# Mutating an antibody against a bacterial DUF4926 protein

The surface this antibody covered on its target, a bacterial DUF4926 domain-containing protein, was a patch of β-strands and neighboring loops. Tyrosines, valines and a leucine offered places to pack, while glutamates, a lysine, a threonine and exposed backbone supplied polar partners.

All the structures and binding outcomes described here were computed, and none came from an experiment.

Target sequence: MIKELDTVVLIRDIREYGLASGDIGVVVYSYKNGDSYEVEFVTADGKTLAVLTLTSKEIRPMKNREILHVREIAEVI

Starting antibody Fv: VH: EVQLVQSGAEVKKPGSSVKVSCKASGGNFLPYIISWVRQAPGQGLEWMGAILLIRNYANYAQKFQGRVTITADESTSTAYMELSSLRSEDTAVYYCARNDIDDWYFEYWGQGTLVTVSS VL: NFMLTQPHSVSESPGKTVTISCTRSSGSITDYIVQWYQQRPGSAPTTVIYENNKRPSGVPDRFSGSIDSSSNSASLTISGLKTEDEADYYCQSSNSFVGNHIFGGGTKLTVL

Here is the predicted structure of the unmutated complex.
């Protein structure tokens, strides 16, 4: 179950924001139906790359045995 | 009846800051999002950022990241937008607008606040 | 980063129908929620269409909205044009309630 302040993983690319499957976001708000979440994606220097309303079709919880990797974003034009 | 009342017009010098207030009356303050939208003379609408009141969480358009700060005071039902390092191109009418937390349109708009930046 | 492109101006005679386009530069328009705003000089904007094709209470049914995935665009259609419809019209696209909202450049509608 995904809840506020959880770390979540994208399960698809969102190219217009330079986001890819596997990217990590943080849940800012869990909407009342439990089906939608406001998710913030930030770079390591703390800048917000995007804030998106996403569902379980776009995000999932991290798994216990996952190792985190980093991805450097390309410049979004 | 929900009403958004903004602070009055301001004249500012380049390099200074401006802080515009937006007081909500009628209804409950917390289940809403307050956005700030500006419009330079003869130009279009430009979203600057918003605050999700129930989480005190603000988000900003990339263009304004680092210059704008959006805050709210629940006790007075007032949202604020502060824009720093003002330039002449920041001359605009600044609107606050409100939407319900899970609604897509800005149902209520403030009357607008003219901010003029000149030497 | 993406843009919403609108024609700068459109004009049409009273009683006729006009369509104002709003084309998205990247990402599929169908992944976003589109609103349309009307603004008369000296006034704050008001919503005429939200969630692609819905009308707020009090907006006449001669205002309609649509989405076309093949052209990656949204459209505002105003039928039975009245002189009171003369205004600037803005599309706006979003996929977040608190996140970035992008406005089109605006279209000046003249009713001749």
């Amino acid at each position: 179950m995904i809840k506020e302040l959880d770390t979540v993983v994208l399960i698809r690319d969102i190219r217009e924001y330079g986001l890819a499957s596997g990217d990590i976001g943080v849940v800012v708000y869990s909407y009342k139906n439990g089906d939608s979440y406001e998710v913030e994606f930030v770079t390591a220097d703390g800048k917000t790359l995007a804030v998106l309303t996403l569902t379980s079709k776009e995000i999932r919880p991290m798994k216990n045995r996952e190792i985190l990797h980093v991805r450097e974003i390309a410049e979004v034009i | 009846e929900v009403q958004l009342v903004q602070s009055g017009a301001e004249v500012k010098k380049p390099g200074s800051s401006v802080k515009v207030s937006c007081k909500a009356s009628g209804g409950n303050f917390l289940p809403y999002i307050i956005s700030w939208v500006r419009q330079a003379p003869g130009q279009g609408l430009e979203w600057m950022g918003a605050i999700l009141l129930i989480r005190n969480y603000a988000n900003y358009a990339q263009k304004f990241q680092g210059r704008v700060t959006i805050t709210a005071d629940e006790s007075t039902s007032t949202a604020y937008m502060e824009l720093s390092s003002l330039r002449s191109e920041d001359t605009a009418v600044y609107y606050c607008a409100r939407n319900d937390i899970d609604d897509w349109y800005f149902e209520y708009w403030g009357q607008g606040t003219l901010v003029t930046v000149s030497s | 980063n993406f843009m919403l492109t609108q024609p700068h101006s459109v004009s049409e005679s009273p009683g006729k129908t006009v369509t104002i386009s709003c084309t998205r530069s990247s990402g599929s328009i169908t992944d976003y929620i589109v609103q349309w705003y009307q603004q008369r000089p000296g006034s704050a904007p008001t919503t005429v269409i939200y969630e692609n094709n819905k009308r707020p209470s009090g907006v006449p049914d001669r205002f309609s909205g649509s989405i076309d995935s093949s052209s990656n665009s949204a459209s505002l259609t105003i039928s039975g044009l009245k002189t009171e419809d003369e205004a600037d019209y803005y599309c706006q696209s979003s996929n977040s309630f608190v996140g970035n909202h992008i406005f089109g450049g605006g279209t000046k509608l003249t009713v001749l």

HC and LC mark the antibody's heavy and light chains, each numbered sequentially. Every variant was built from the running best and compared with it.

## HC L52M and LC G27T

Pairing HC L52M with LC G27T strengthened predicted binding, and this variant replaced the start as the running best. In CDR-H2, methionine lay against target Y29, as leucine had. In CDR-L1, threonine only grazed target E16, like the glycine before it, and LC N1 lost its backbone hydrogen bond to that glutamate. Flexible methionine may have fitted the tyrosine ring better, but the effects of the two mutations could not be separated.

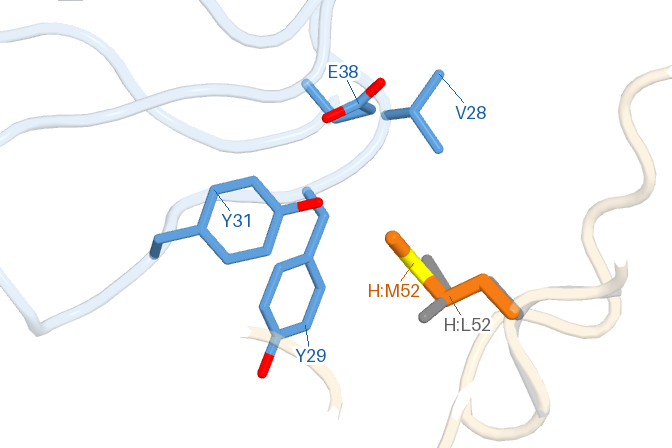
HC L52M near target V28, Y29, Y31 and E38, with the old side chain in gray, the new one in orange and target residues in blue. Each close-up shows one of several predicted models, with close polar atoms joined by dashes; the discussion ignores those that don't recur across predictions.

## HC M52Y

With HC M52Y, predicted binding became much weaker. Methionine had rested on target Y29, whereas the tyrosine variant could not be placed reliably on the target. A large, rigid ring may not have fitted a space that accepted both leucine and methionine. Methionine stayed.

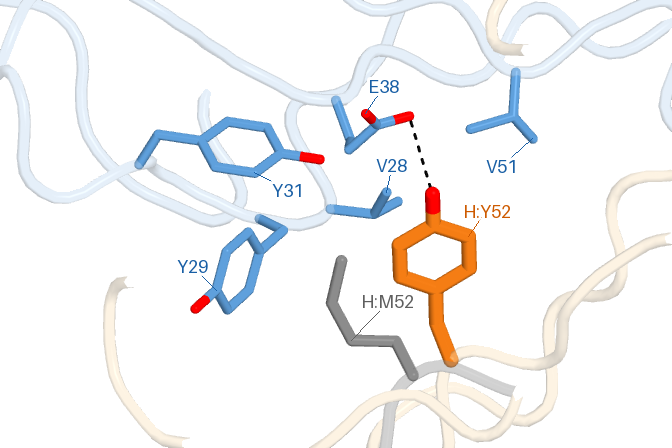
HC M52Y with target V28, Y29, Y31, E38 and V51.

## HC P31D

HC P31D gave stronger predicted binding and was carried forward. Neither proline nor aspartate made a lasting target contact from this CDR-H1 position. Elsewhere, however, HC R55 gained a hydrogen bond to the backbone of target V28, and HC W104 settled against target T53. The benefit may have been indirect, with the loss of proline's constraint letting nearby loops adjust.

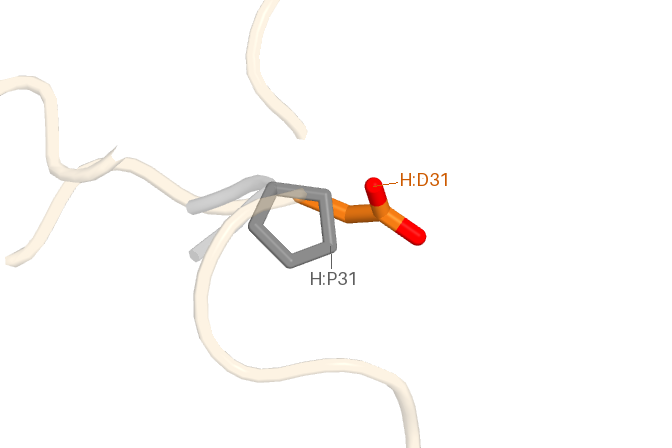
HC P31D, with no target residue close enough to be drawn.

## LC N100K

Predicted binding weakened with LC N100K, in CDR-L3, so asparagine was retained. Its short amide side chain had hydrogen-bonded to target Y17, while the longer lysine found no steady partner. Even on a surface rich in glutamates, a positive charge apparently could not replace a well-placed hydrogen bond.

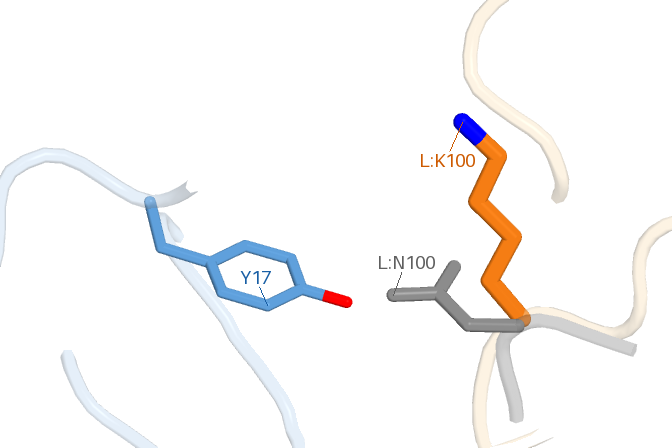
LC N100K beside target Y17.

## LC T27K

The LC T27K variant was predicted to bind more weakly and was set aside. Threonine had only brushed target E16, and lysine packed against it, though without forming a salt bridge. Closer contact between opposite charges would ordinarily look helpful, so the contacts did not explain this result.

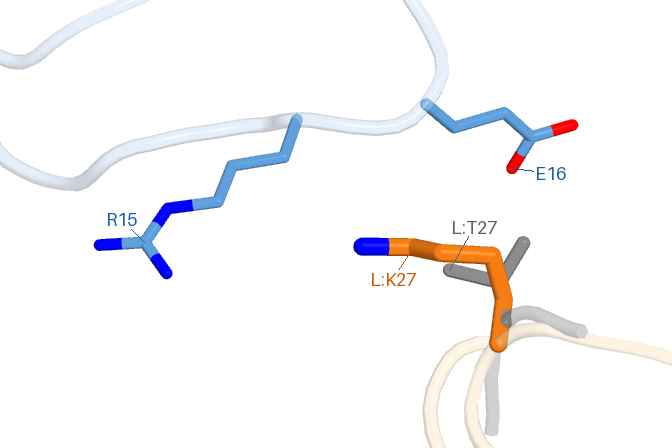
LC T27K near target R15 and E16.

## LC Y32K/N100I

Together, LC Y32K/N100I made predicted binding weaker, and neither was kept. LC Y32, in CDR-L1, had hydrogen-bonded to target E16, and LC N100 to target Y17. Neither replacement held on to the target.

Other contacts appeared: LC N1 bonded backbone to backbone with target E16, LC I29 met target I14, and LC S96 bonded to the backbone of target V51. These seemingly did not make up for the lost side-chain bonds.

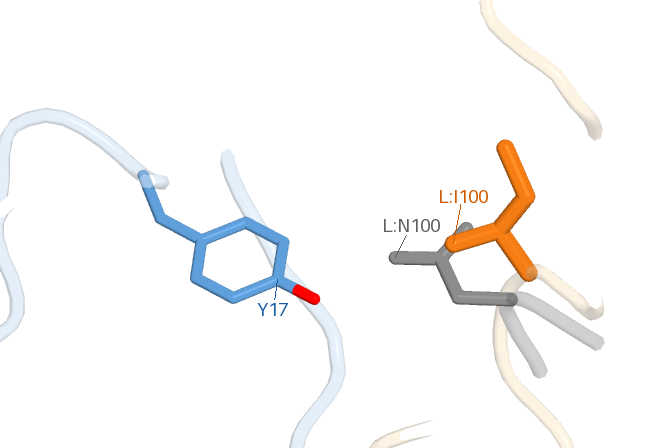
LC N100I beside target Y17.

## LC S96Y

LC S96Y weakened predicted binding sharply, leaving the running best unchanged. This small CDR-L3 serine had hydrogen-bonded to target E38 while tucked against target L52. With tyrosine, no trustworthy arrangement of the complex emerged. Both side chains carry a hydroxyl, so the ring's bulk and reach were the likely problem.

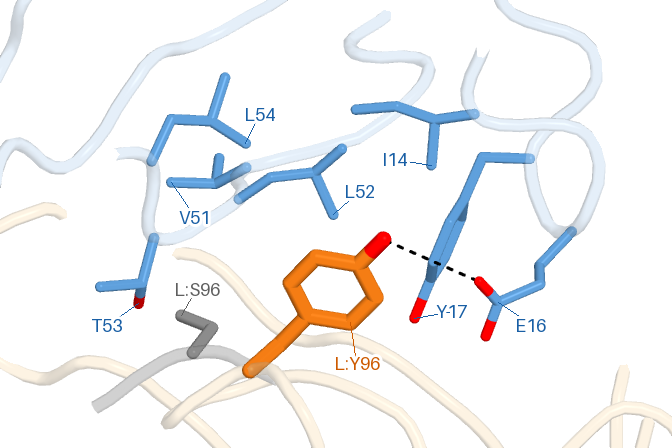
LC S96Y among target I14, E16, Y17, V51, L52, T53 and L54.

## HC N59V and LC F97I

Combining HC N59V with LC F97I produced stronger predicted binding and a new running best. Valine in CDR-H2 packed against target V51, as asparagine had. Isoleucine in CDR-L3 preserved phenylalanine's contacts with target Y31 and T53, including the backbone hydrogen bond to the latter. HC D102 also gained a hydrogen bond to the backbone of target K32.

Valine plausibly suited its nonpolar neighbor better than an amide did, and isoleucine offered a more compact hydrophobic shape. Either or both could have mattered.

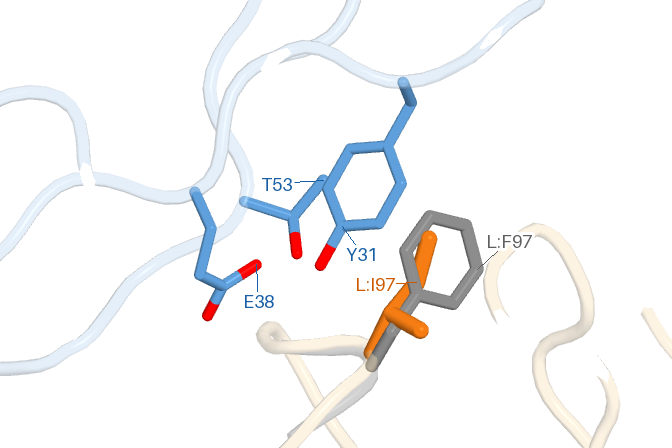
LC F97I with target Y31, E38 and T53.

## HC D102E and LC N95S

HC D102E with LC N95S led to weaker predicted binding, and the pair was dropped. In CDR-H3, glutamate reproduced aspartate's packing against target Y31 and K32 and its bond to the K32 backbone. In CDR-L3, serine kept asparagine's hydrogen bonds to target Y17 and the T53 backbone but no longer reached target L52.

Although LC Y32 gained packing against target E16, HC M52 lost touch with target Y31 and LC N100 lost its bond to target Y17. These conservative mutations may have unsettled their neighbors.

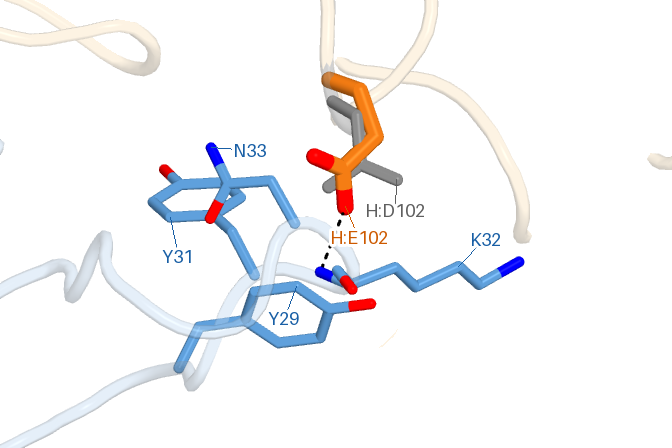
HC D102E near target Y29, Y31, K32 and N33.

## HC I54M

On its own, HC I54M weakened predicted binding. Isoleucine in CDR-H2 had sat against target Y29, whereas methionine only skimmed it. Both are hydrophobic, which suggested that the branched shape mattered here. Isoleucine remained.

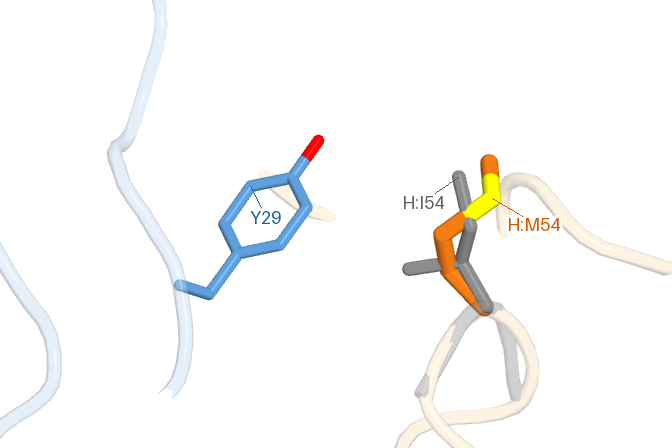
HC I54M beside target Y29.

## HC R55N and LC I97T

The variant carrying HC R55N and LC I97T had far weaker predicted binding and was discarded. Arginine in CDR-H2 had formed a salt bridge with target E4 and lain against target E4 and Y29. Asparagine retained only the hydrogen bond to the target V28 backbone. Threonine kept the backbone bond to target T53 but traded isoleucine's packing for a hydrogen bond to target Y31.

HC M52 also parted from target Y31, and HC D102 lost its bond to the target K32 backbone. Lost charge pairing and lost nonpolar contact probably both contributed.

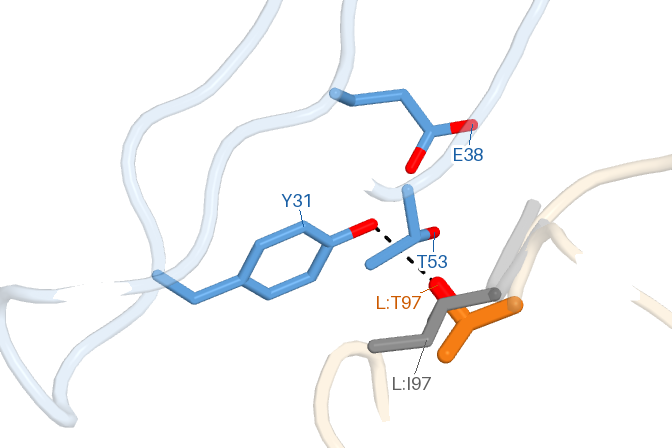
LC I97T with target Y31, E38 and T53.

## LC I97N

Predicted binding was weaker with LC I97N, so isoleucine stayed. Asparagine still touched target Y31 and kept the backbone bond to target T53, but no longer packed against that threonine. Packing also disappeared between HC M52 and target Y31, and between HC R55 and target Y29. This single mutation suggested that a nonpolar side chain here helped seat the wider interface.

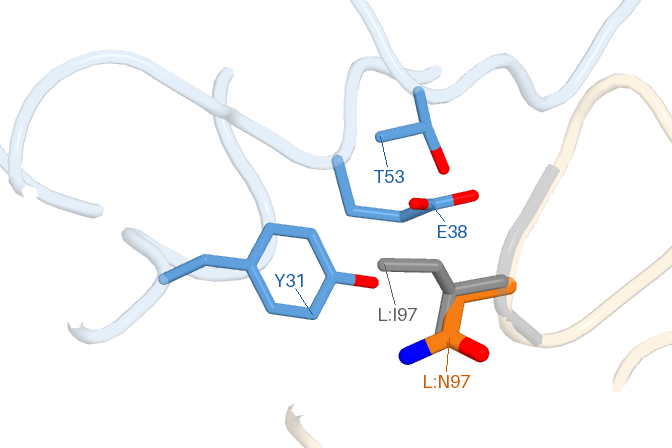
LC I97N with target Y31, E38 and T53.

## HC R55K/Y57Q

HC R55K/Y57Q left predicted binding much weaker and was not carried forward. Lysine preserved the salt bridge with target E4 and packed against target V28, but lacked arginine's bond to the V28 backbone and its contact with target Y29. HC Y57 had spread across target V28, E40 and V51 and hydrogen-bonded to E40, while glutamine scarcely reached V28 and E40. HC M52 lost target Y31 as well.

Keeping the charge was not enough in this pair, perhaps because glutamine could not cover the same surface as an aromatic ring.

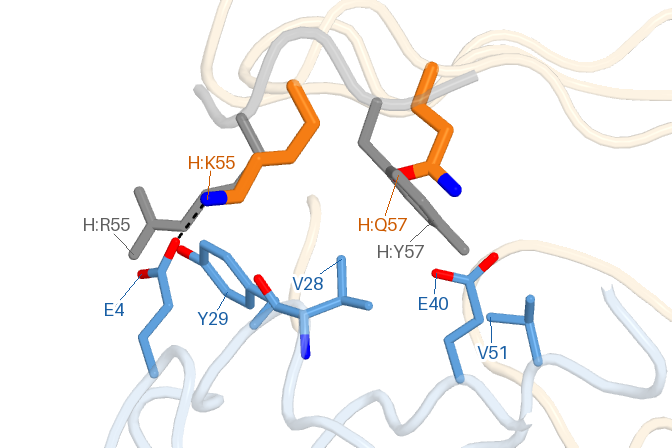
HC R55K/Y57Q with target E4, V28, Y29, E40 and V51.

## HC R55Y and LC S96T

When HC R55Y was joined with LC S96T, predicted binding weakened greatly, and the running best stood. Tyrosine still lay against target E4 and Y29, but a neutral hydrogen bond replaced the salt bridge, and the bond to the target V28 backbone vanished. Threonine kept serine's contacts with target E38 and L52 and added a bond to the target V51 backbone.

Elsewhere, HC D102 gained a salt bridge with target K32, and LC Y32 packed against target E16. However, LC N95 and LC N100 lost their bonds to target Y17, and HC M52 left target Y31. Removing arginine was a plausible cause, though threonine's extra methyl group may also have shifted CDR-L3.

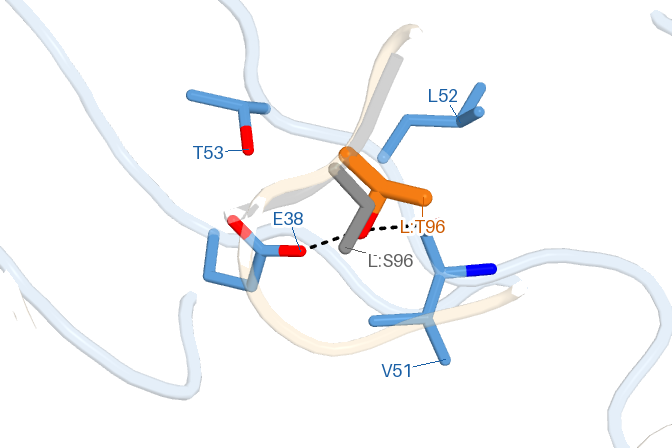
LC S96T near target E38, V51, L52 and T53.

## HC W104F and LC N95P

HC W104F plus LC N95P yielded weaker predicted binding, and neither was adopted. Phenylalanine in CDR-H3 met target T53, as tryptophan had. Proline packed against target Y17 and L52 and kept the backbone bond with target T53, but its side chain could not hydrogen-bond to Y17.

LC N100 lost a bond to the target V51 backbone, while LC N1 and LC T27 gained bonds to target Y17 and E16, respectively. The cost could have come from the smaller aromatic ring or the rearranged polar contacts.

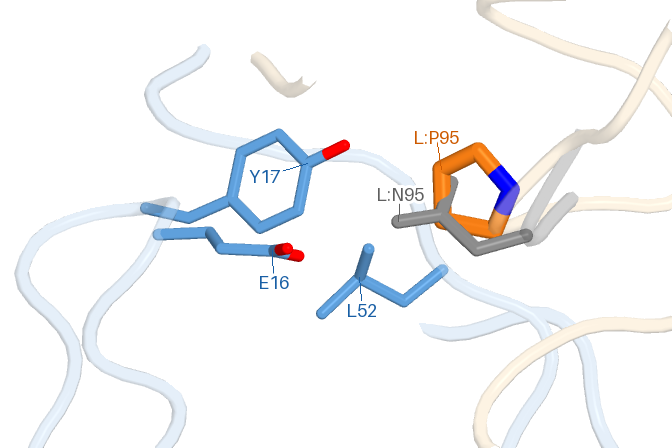
LC N95P with target E16, Y17 and L52.

## HC D102V

HC D102V was predicted to bind more weakly than the running best, which kept its aspartate. That residue had nestled against target Y31 and K32 and bonded to the K32 backbone. Valine made only glancing contact with Y31, and HC M52 lost its packing against the same ring. A short, branched, nonpolar side chain seemed poorly suited to this target loop.

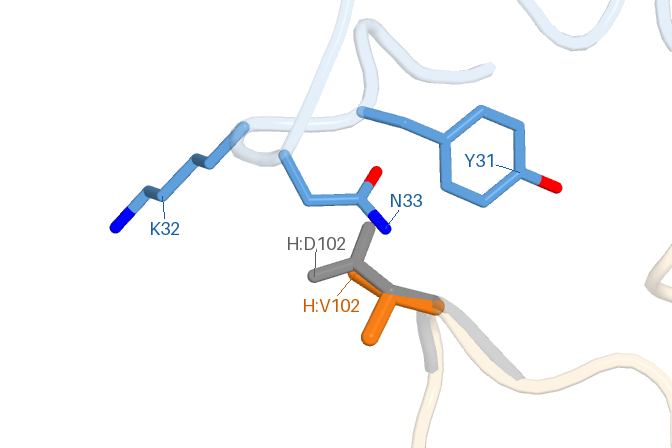
HC D102V near target Y31, K32 and N33.

## HC D102Y and LC N95L

With HC D102Y and LC N95L, predicted binding came out weaker, and the pair was set aside. Tyrosine maintained aspartate's contacts with target Y31 and K32. Leucine kept the backbone bond with target T53 and packed against target E16 and Y17, but gave up asparagine's hydrogen bond to Y17 and its contact with target L52.

LC N1 gained a backbone bond with target E16, while LC N100 lost its bond to the target V51 backbone. The lost contacts pointed toward CDR-L3, but neither mutation was tested alone.

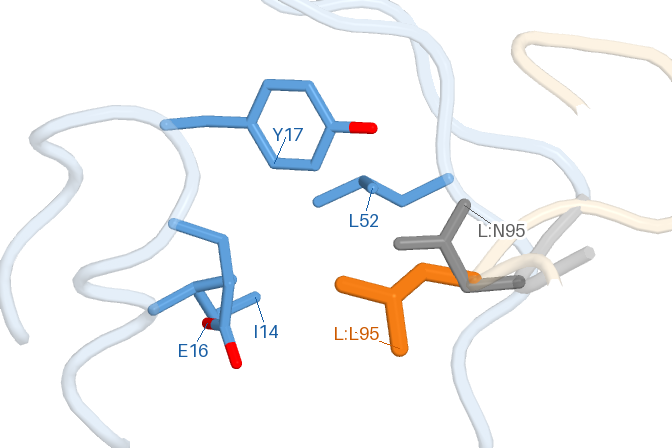
LC N95L with target I14, E16, Y17 and L52.

## The design with HC P31D/L52M/N59V and LC G27T/F97I

The best design overall carried HC P31D/L52M/N59V and LC G27T/F97I. Its predicted binding was much stronger than that of the start, and its interface was modelled with confidence.

Final antibody Fv: VH: EVQLVQSGAEVKKPGSSVKVSCKASGGNFLDYIISWVRQAPGQGLEWMGAIMLIRNYAVYAQKFQGRVTITADESTSTAYMELSSLRSEDTAVYYCARNDIDDWYFEYWGQGTLVTVSS VL: NFMLTQPHSVSESPGKTVTISCTRSSTSITDYIVQWYQQRPGSAPTTVIYENNKRPSGVPDRFSGSIDSSSNSASLTISGLKTEDEADYYCQSSNSIVGNHIFGGGTKLTVL

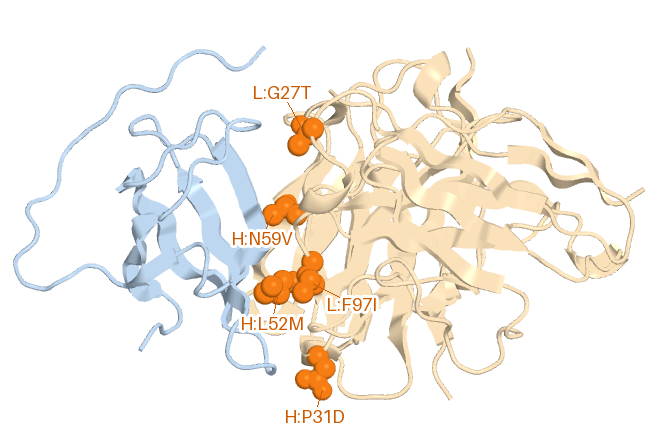
The whole final complex, with the target in pale blue, the antibody in pale orange and side chains that differ from the start as orange spheres.

## What this target wanted from a binder

On the heavy chain, the predictions favored nonpolar side chains around target Y29: flexible HC M52, branched HC I54 and, though it was never varied, HC I101. Nearby, HC R55 combined packing and backbone bonding with a salt bridge to target E4. Every variant replacing it had much weaker predicted binding, although each carried a second mutation. Aromatic HC Y57 and small HC V59 covered target V51, HC D102 engaged the target loop at Y31 and K32, and HC W104 rested on target T53. Away from the contact surface, HC D31 was preferred to proline.

On the light chain, the predictions favored a CDR-L3 that bonded through its backbone to target T53. It placed small, polar LC S96 by target E38, hydrophobic LC I97 against target Y31 and T53, and the amides of LC N95 and LC N100 at target Y17. In the final model, LC R24 and LC Y32 added a salt bridge and a hydrogen bond to target E16.

The clearest things to avoid, by these predictions, were bulky tyrosines in place of HC M52 or LC S96. Methionine at HC 54, valine at HC 102, a polar residue at LC 97 and lysine at LC 27 or LC 100 were also disfavored. Side chains that fitted their local space and preserved existing hydrogen bonds generally fared better than added bulk or positive charge.